Engineer: The site centres on a strand arginine, a positive charge on a surface that also offers several acids and a small hydrophobic loop patch. The target is a secreted protein and the binder a nanobody.

Target sequence: MPFRRLLTTALASTALALTSVGAVTVTATPAAAAPCGFYETSSDAYYNHCTSDGSRVVIHVRVALAPDYERCVGPGVTWLGSDEKIQGAHYVGRTC

Starting nanobody: EVQLVESGGGLVQAGESLRLSCAASGSIRNIIMIGWYRQPPGKQREGVAAILKRGRLLYAESVKGRFAISKANAKNTVYLQMNSLRPEDTAVYYCKVSKGYVNYWGQGTQVTVSS

Co-folded model of the target and the binder:
């Protein structure tokens, strides 16, 4: 008696390689809060008018090798120029 | 308070040298800036040389290589060495000190350079 049984069970085990692409969380370093008043970086000079009343104030700006000047600044950070040219700034005691 | 007195001005011929002195009657420690300014005849006052905070030196382009600013803290004195003087350097020269919120000026010293 001839018995032909074809049984080819190919068990293809597909290993799912879960390549976890780790989410690269770029944790931005929190920016340091700007100090109130005059401050400078390595390249630039600023005045931060910290106010709760939305006032604008007159500041005196100190300049190297040029005349000092006054200007009116609003709330928050104002760029004054390069740290080399701008040597300081301060509130003169009046609003504008 | 700082009081400033300039000295060393005078009449010289072109190509000669002068040394200006600025004597301070108060401490020049912890200053923001100290410098020399000049007012040519009929013109506005202009910056010449400065010692900035942290000790950096700054010069007007017209005087680079000819003028040198320095200070002697022990003598409370600032100097301007002026070499290779030209007629266009003729001016009243003023010393300035910036300390705290205040600018202090000297009375000035006349420099006249004849051709």

How do they meet?

Analyst: All structures and binding effects here are computed estimates that only experiments could confirm. Numbering is sequential along each chain, not an antibody scheme. The binder's CDR3 hydrogen-bonds to that arginine, the target's R62, and reaches its D68 and H90. CDR2 forms salt bridges with the target's E40 and E84, while CDR1, CDR2 and the framework share contacts with its A64, L65 and Q87. Each step mutates the incumbent, the best binder so far, and is compared with it.

Engineer: Does R54F+N103R represent an improvement in predicted binding?

Analyst: No, a large regression. R54 in CDR2 forms a salt bridge with the target's E40, and N103 in CDR3 hydrogen-bonds to the target's R62 and D68. The variant has no reliable pose. Phenylalanine cannot pair with an acid, and arginine may repel R62, so either could be responsible.

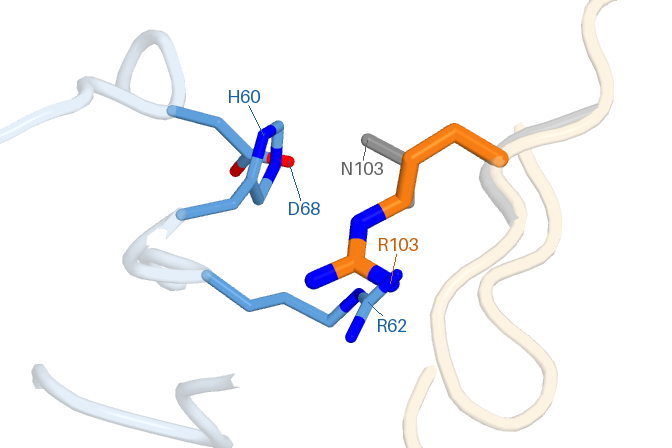
N103R, overlaid on the earlier pose near the target's H60, R62 and D68, with the old side chain gray, the new orange and target residues blue. Here and below, any dashes link polar atoms that lie close in one sampled model; the text counts only contacts that most of the models share.

Engineer: Should I expect M33N+K53R+S98L to leave binding intact, or change it?

Analyst: Expect a change for the worse. M33 in CDR1 rests on the target's A64, K53 in CDR2 pairs with its E40, and S98 in CDR3 hydrogen-bonds to its R62. The mutations keep the charge but remove a hydrophobic side chain and a hydroxyl. With the variant's placement uncertain, I cannot single out a cause.

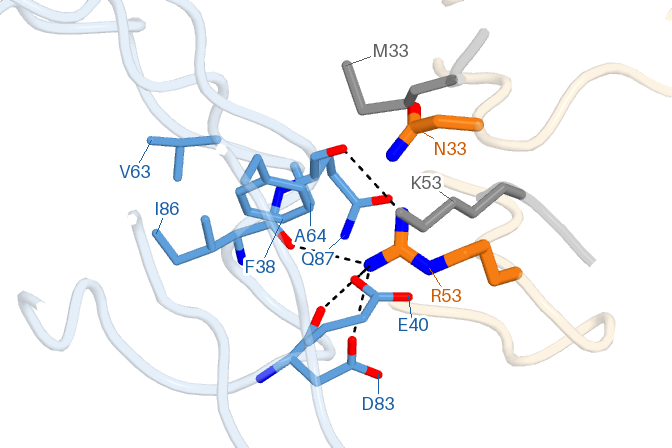
K53R and M33N with target residues including E40, A64 and Q87.

Engineer: Claim: L52Q+Y59F+K96L and the incumbent bind about equally. True or false?

Analyst: False; the variant is predicted to bind worse. In CDR2, L52 lies against the target's Q87 and Y59 only grazes its L65. K96 in CDR3 pairs with the target's D68. No dependable pose emerges, but making L52 polar and removing the K96 charge are both plausible costs.

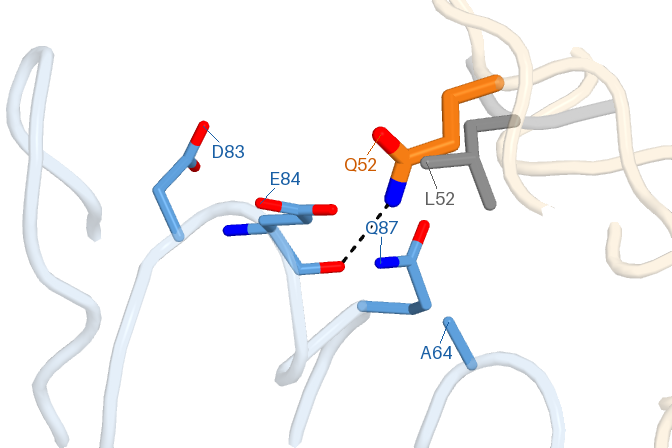
L52Q beside the target's A64, D83, E84 and Q87.

Engineer: Is I32T+M33E+S98L deleterious to binding?

Analyst: Yes, it is predicted to be deleterious. I32 in CDR1 leans on the target's R62 and Q87, and M33 on its A64. Both become polar while S98 loses its hydroxyl. The resulting geometry is unresolved, though a glutamate may be unwelcome so near the target's own acids.

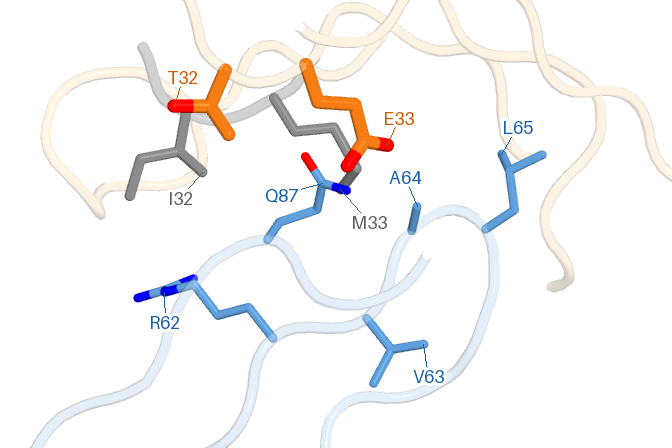
M33E and I32T near the target's R62, A64, L65 and Q87.

Engineer: Predict the consequence of L52Y+K53R+Y59V for target engagement.

Analyst: Probably much weaker engagement. All three lie in CDR2, and the variant cannot be placed with confidence. Arginine keeps the charge facing the target's E40, and Y59 contributes little contact. Tyrosine may be too bulky where L52 meets the target's Q87, although valine at 59 could also disturb the binder's own structure.

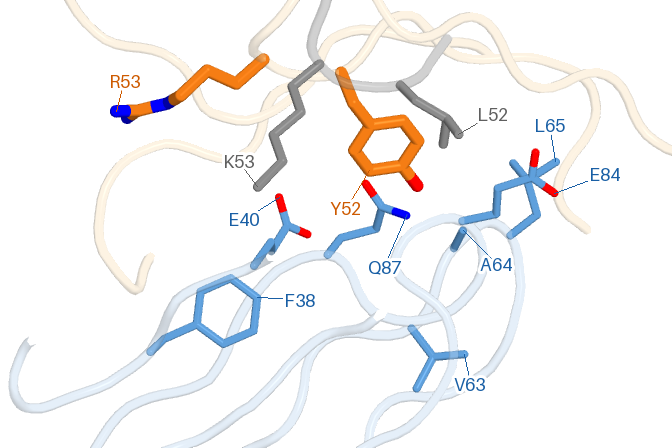
L52Y and K53R with target residues including E40, E84 and Q87.

Engineer: Say whether L52Y+K53Q+L58Y hurts or helps binding.

Analyst: It hurts badly, by prediction. Two CDR2 leucines, L52 against the target's Q87 and L58 against its L65, become large rings, and K53 loses the charge that pairs with E40. Crowding is a reasonable guess, but there is no trustworthy pose to check it against.

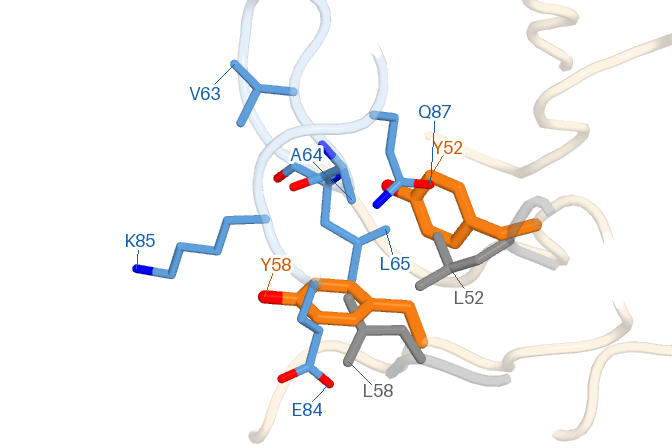
L52Y and L58Y overlaid on the earlier pose near the target's L65, E84 and Q87.

Engineer: Is L52K+Y101L+N103F a predicted improvement?

Analyst: No, a large regression, with the binding mode unsettled. In CDR3, Y101 touches the target's H90 and bonds to its R62 through the backbone, which leucine could in principle still do. Phenylalanine, however, cannot reproduce the side-chain hydrogen bonds of N103 to R62 and D68, and lysine puts a charge into the L52 packing site.

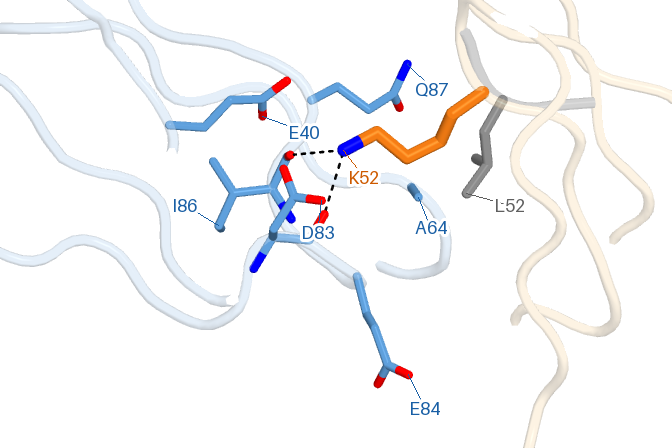
L52K among target residues including D83, E84 and Q87.

Engineer: Should I expect I32N+L58F to leave binding intact?

Analyst: No, expect it to become much worse. Asparagine replaces the hydrophobic I32 surface against the target's R62 and Q87, and phenylalanine puts a rigid ring where L58 meets its L65. The new contacts are unknown because no convincing pose forms.

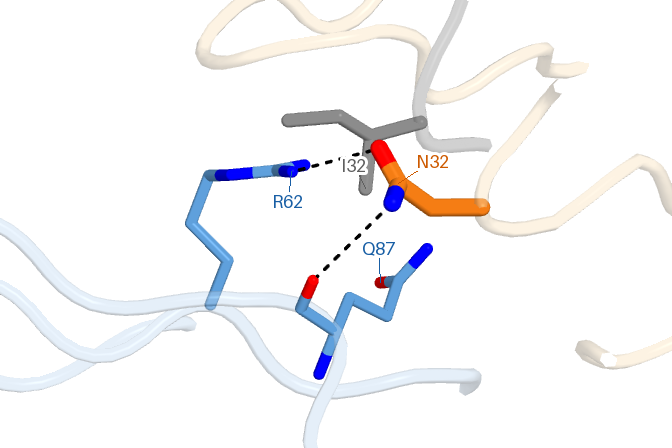
I32N beside the target's R62 and Q87.

Engineer: Claim: R54L+L58F binds about as well as the incumbent. True or false?

Analyst: False; predicted binding is far worse, and the pose is again uncertain. Leucine at 54 cannot form the salt bridge with the target's E40. Both losing the R54 charge and putting a ring at 58 keep accompanying large losses, though neither appears alone.

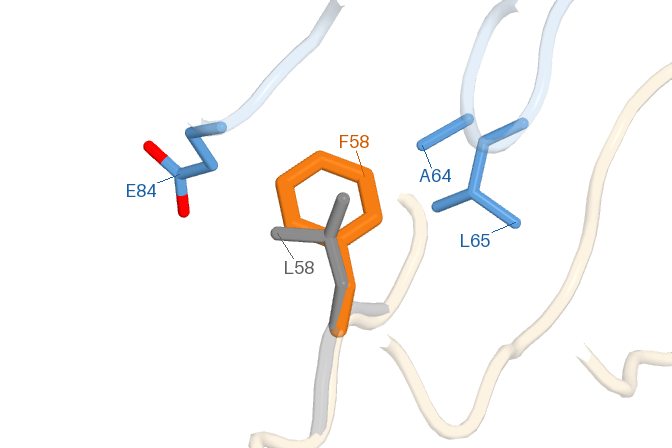
L58F overlaid on the earlier pose near the target's A64, L65 and E84.

Engineer: Is K53T+L58P+S98M deleterious?

Analyst: No, it is predicted to be about neutral, so the incumbent stays. T53 has no lasting target contact, while P58 still touches the target's L65. M98 gives up the hydrogen bond to the target's R62 but packs against R62 and Q87. Elsewhere, the binder's A50 leaves L65 and Y101 loses its backbone bond to R62, while R54 and R56 gain salt bridges with the target's D83. The gains and losses seem to cancel.

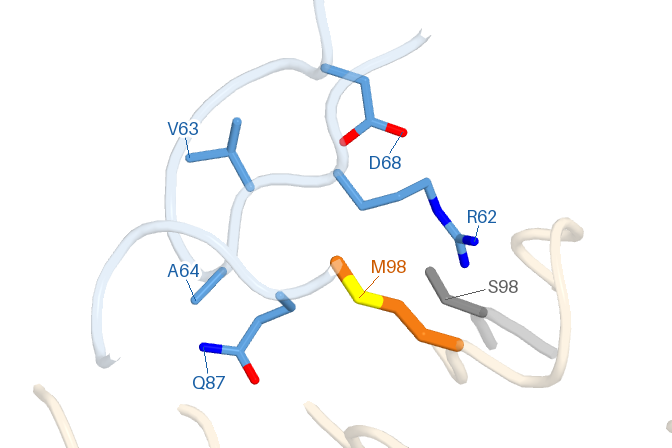
S98M with target residues including R62, D68 and Q87.

Engineer: What do you predict for engagement with I32L+L52Y?

Analyst: Probably weaker engagement. Both original residues touch the target's Q87, and I32 also meets its R62. Leucine only shifts a branch point, so the larger tyrosine is the more obvious suspect, but the doubtful pose cannot confirm that.

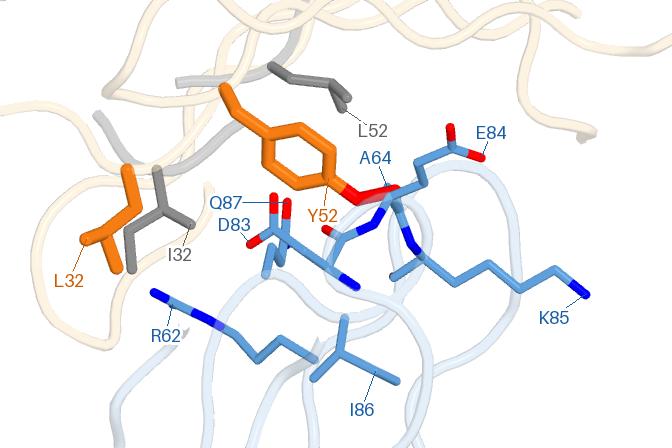
L52Y and I32L near the target's R62, E84 and Q87.

Engineer: Does K53R+V102D+N103D hurt or help?

Analyst: It helps predicted binding and becomes the incumbent. R53 keeps the salt bridge with the target's E40, packs against its Q87 and hydrogen-bonds to that residue, backbone included. Arginine's broad guanidinium group can serve several partners at once. D103 replaces the asparagine's hydrogen bonds with a salt bridge to the target's R62, at the price of sitting near the like-charged D68. Position 102 in CDR3 only brushes R62 before and after. K53R also appears in losing combinations, so the credit stays with the set.

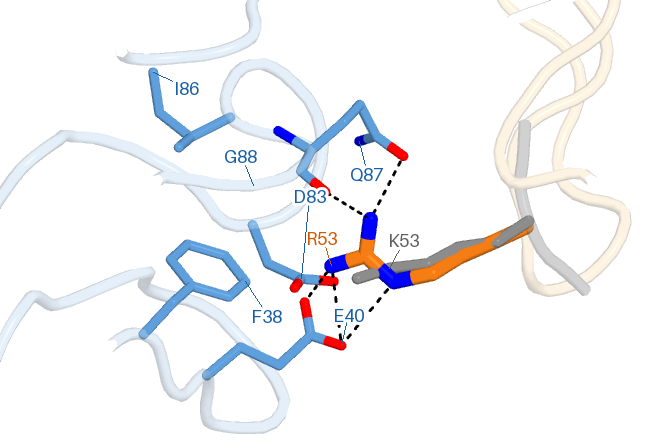
K53R among target residues including E40, D83, I86 and Q87.

Engineer: Does M33F+Y101F+D102V improve predicted binding?

Analyst: No, it is a regression. F33 keeps contact with the target's A64 and adds Q87, F101 still meets its H90, and position 102 remains peripheral. However, the binder's framework Y37 loses its hydrogen bond to the backbone of the target's L65. The ring at 33 may shift the fit, so extra contact need not be a gain.

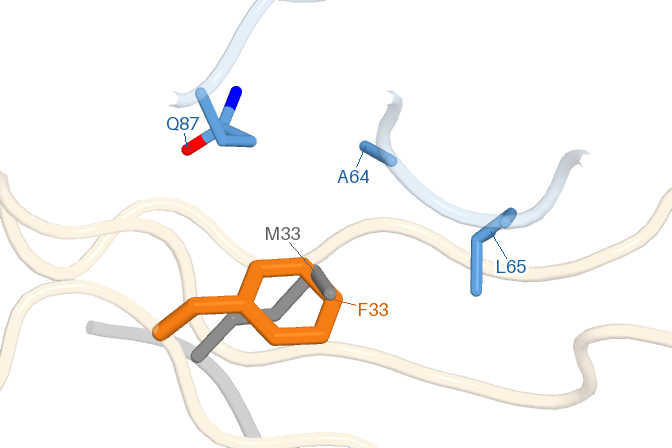
M33F beside the target's A64, L65 and Q87.

Engineer: Should I expect I32S+R56H to leave binding intact, or change it?

Analyst: Expect a change for the worse. In this incumbent I32 only skims the target's R62 and Q87, as does serine. R56 in CDR2 packs against the target's E84 and forms a salt bridge with it, whereas the shorter, mostly neutral histidine holds no steady contact. That loss is the likelier cause, even though R54 gains packing against the target's E40.

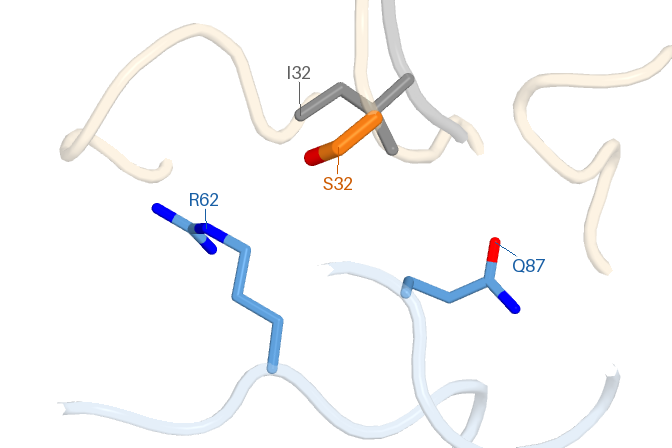
I32S near the target's R62 and Q87.

Engineer: Claim: L58K+S98L and the incumbent bind about equally. True or false?

Analyst: False; the variant is predicted to bind better and takes over. L58 touches the target's L65 and E84, while K58 lies along its A64 and L65. Lysine's flexible carbon chain can cover a hydrophobic patch, and its charge may suit the acidic surroundings. L98 loses the serine's hydrogen bond but still packs against the target's R62. Since S98L also occurs in losing sets, its value may depend on context.

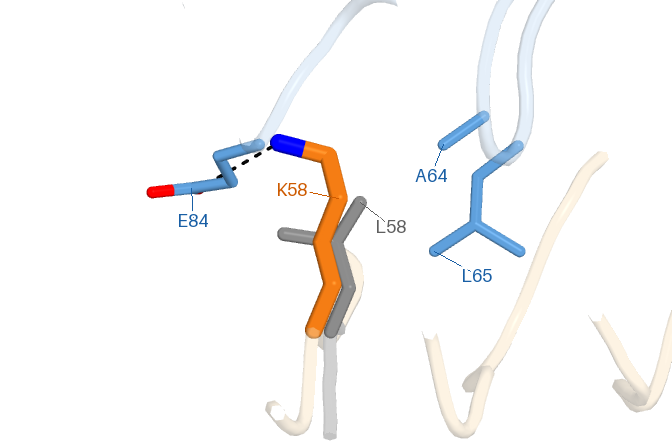
L58K beside the target's A64, L65 and E84.

Engineer: Is R54K+K58Y+D103Y deleterious?

Analyst: Yes, severely so in the prediction, and no credible pose remains. R54 now bridges the target's E40 and D83, which lysine may span less well. Tyrosine at 103 cannot form the salt bridge with the target's R62, and position 58 again presents a ring to the A64 and L65 patch.

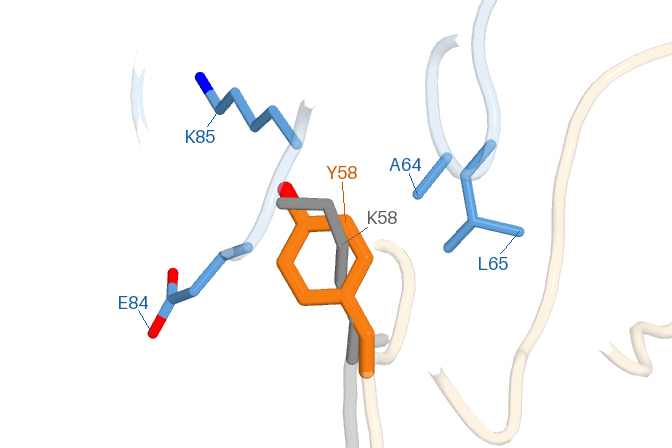
K58Y near the target's A64, L65, E84 and K85.

Engineer: Predict the consequence of M33N+Y101I+D102T.

Analyst: Probably stronger engagement, making this the incumbent. N33 trades packing on the target's A64 for a hydrogen bond to its Q87, and the binder's L52 picks up A64. R53 gains packing against the target's E40. I101 keeps both the backbone bond to the target's R62 and the contact with H90, so a ring appears unnecessary there, and T102 stays marginal. The rearrangement around 33 may explain the gain, but M33N is also part of a losing set and is never isolated.

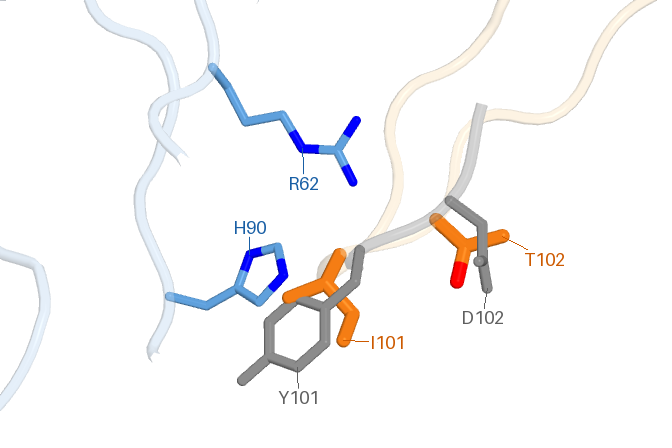
Y101I and D102T beside the target's R62 and H90.

Engineer: Say whether R54Y+K58Q+I101F hurts or helps.

Analyst: It hurts greatly, by prediction. In this incumbent R54 pairs with the target's E40 and D83, and K58 now reaches its E84 as well as A64 and L65. Removing both charges forfeits those salt bridges, a plausible cause. Without a settled pose, the effect of a ring at 101 against the target's H90 stays unclear.

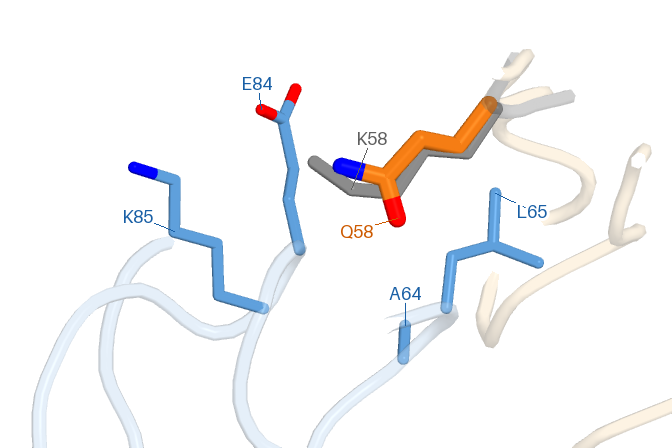
K58Q near the target's A64, L65, E84 and K85.

Engineer: Which design is best overall?

Analyst: The incumbent carrying M33N+K53R+L58K+S98L+Y101I+V102T+N103D relative to the start. It is predicted to bind far better, with a confidently modelled interface.

Final nanobody: EVQLVESGGGLVQAGESLRLSCAASGSIRNIINIGWYRQPPGKQREGVAAILRRGRLKYAESVKGRFAISKANAKNTVYLQMNSLRPEDTAVYYCKVLKGITDYWGQGTQVTVSS

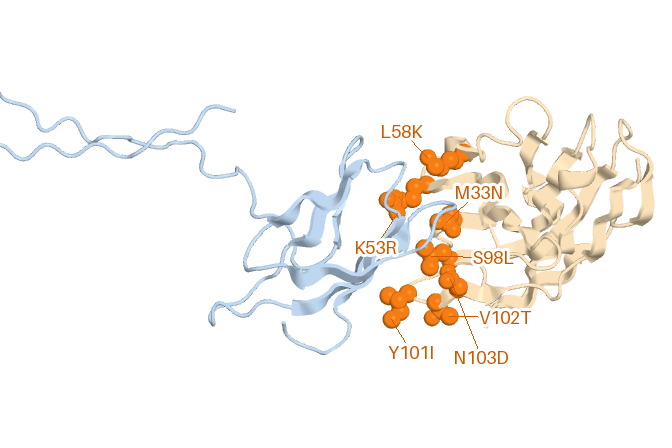
The whole final complex, with the target pale blue, the binder pale orange and side chains that differ from the start as orange spheres.

Engineer: What does this target want from a binder?

Analyst: The predictions favor a positively charged CDR2 facing the target's E40, D83 and E84. That means arginine at 53, which also bonds to the target backbone at D83, I86 and Q87, arginine at 54 and 56, and lysine at 58. The target's A64 and L65 suit modest hydrophobic contacts from the binder's A50, L52 and K58 chain, together with framework Y37. Asparagine at 33 offers a hydrogen bond to the target's Q87. Around the target's R62, the favored CDR3 has aspartate at 103, leucine at 98 and a backbone bond from 101, whose isoleucine touches the target's H90. Position 102 contributes little direct contact.

The predictions argue against rings at 52, 58 or 103, and against replacing I32, L52, R54 or R56. Every mutation comes in company, so these are inferences from combinations rather than rules for single positions.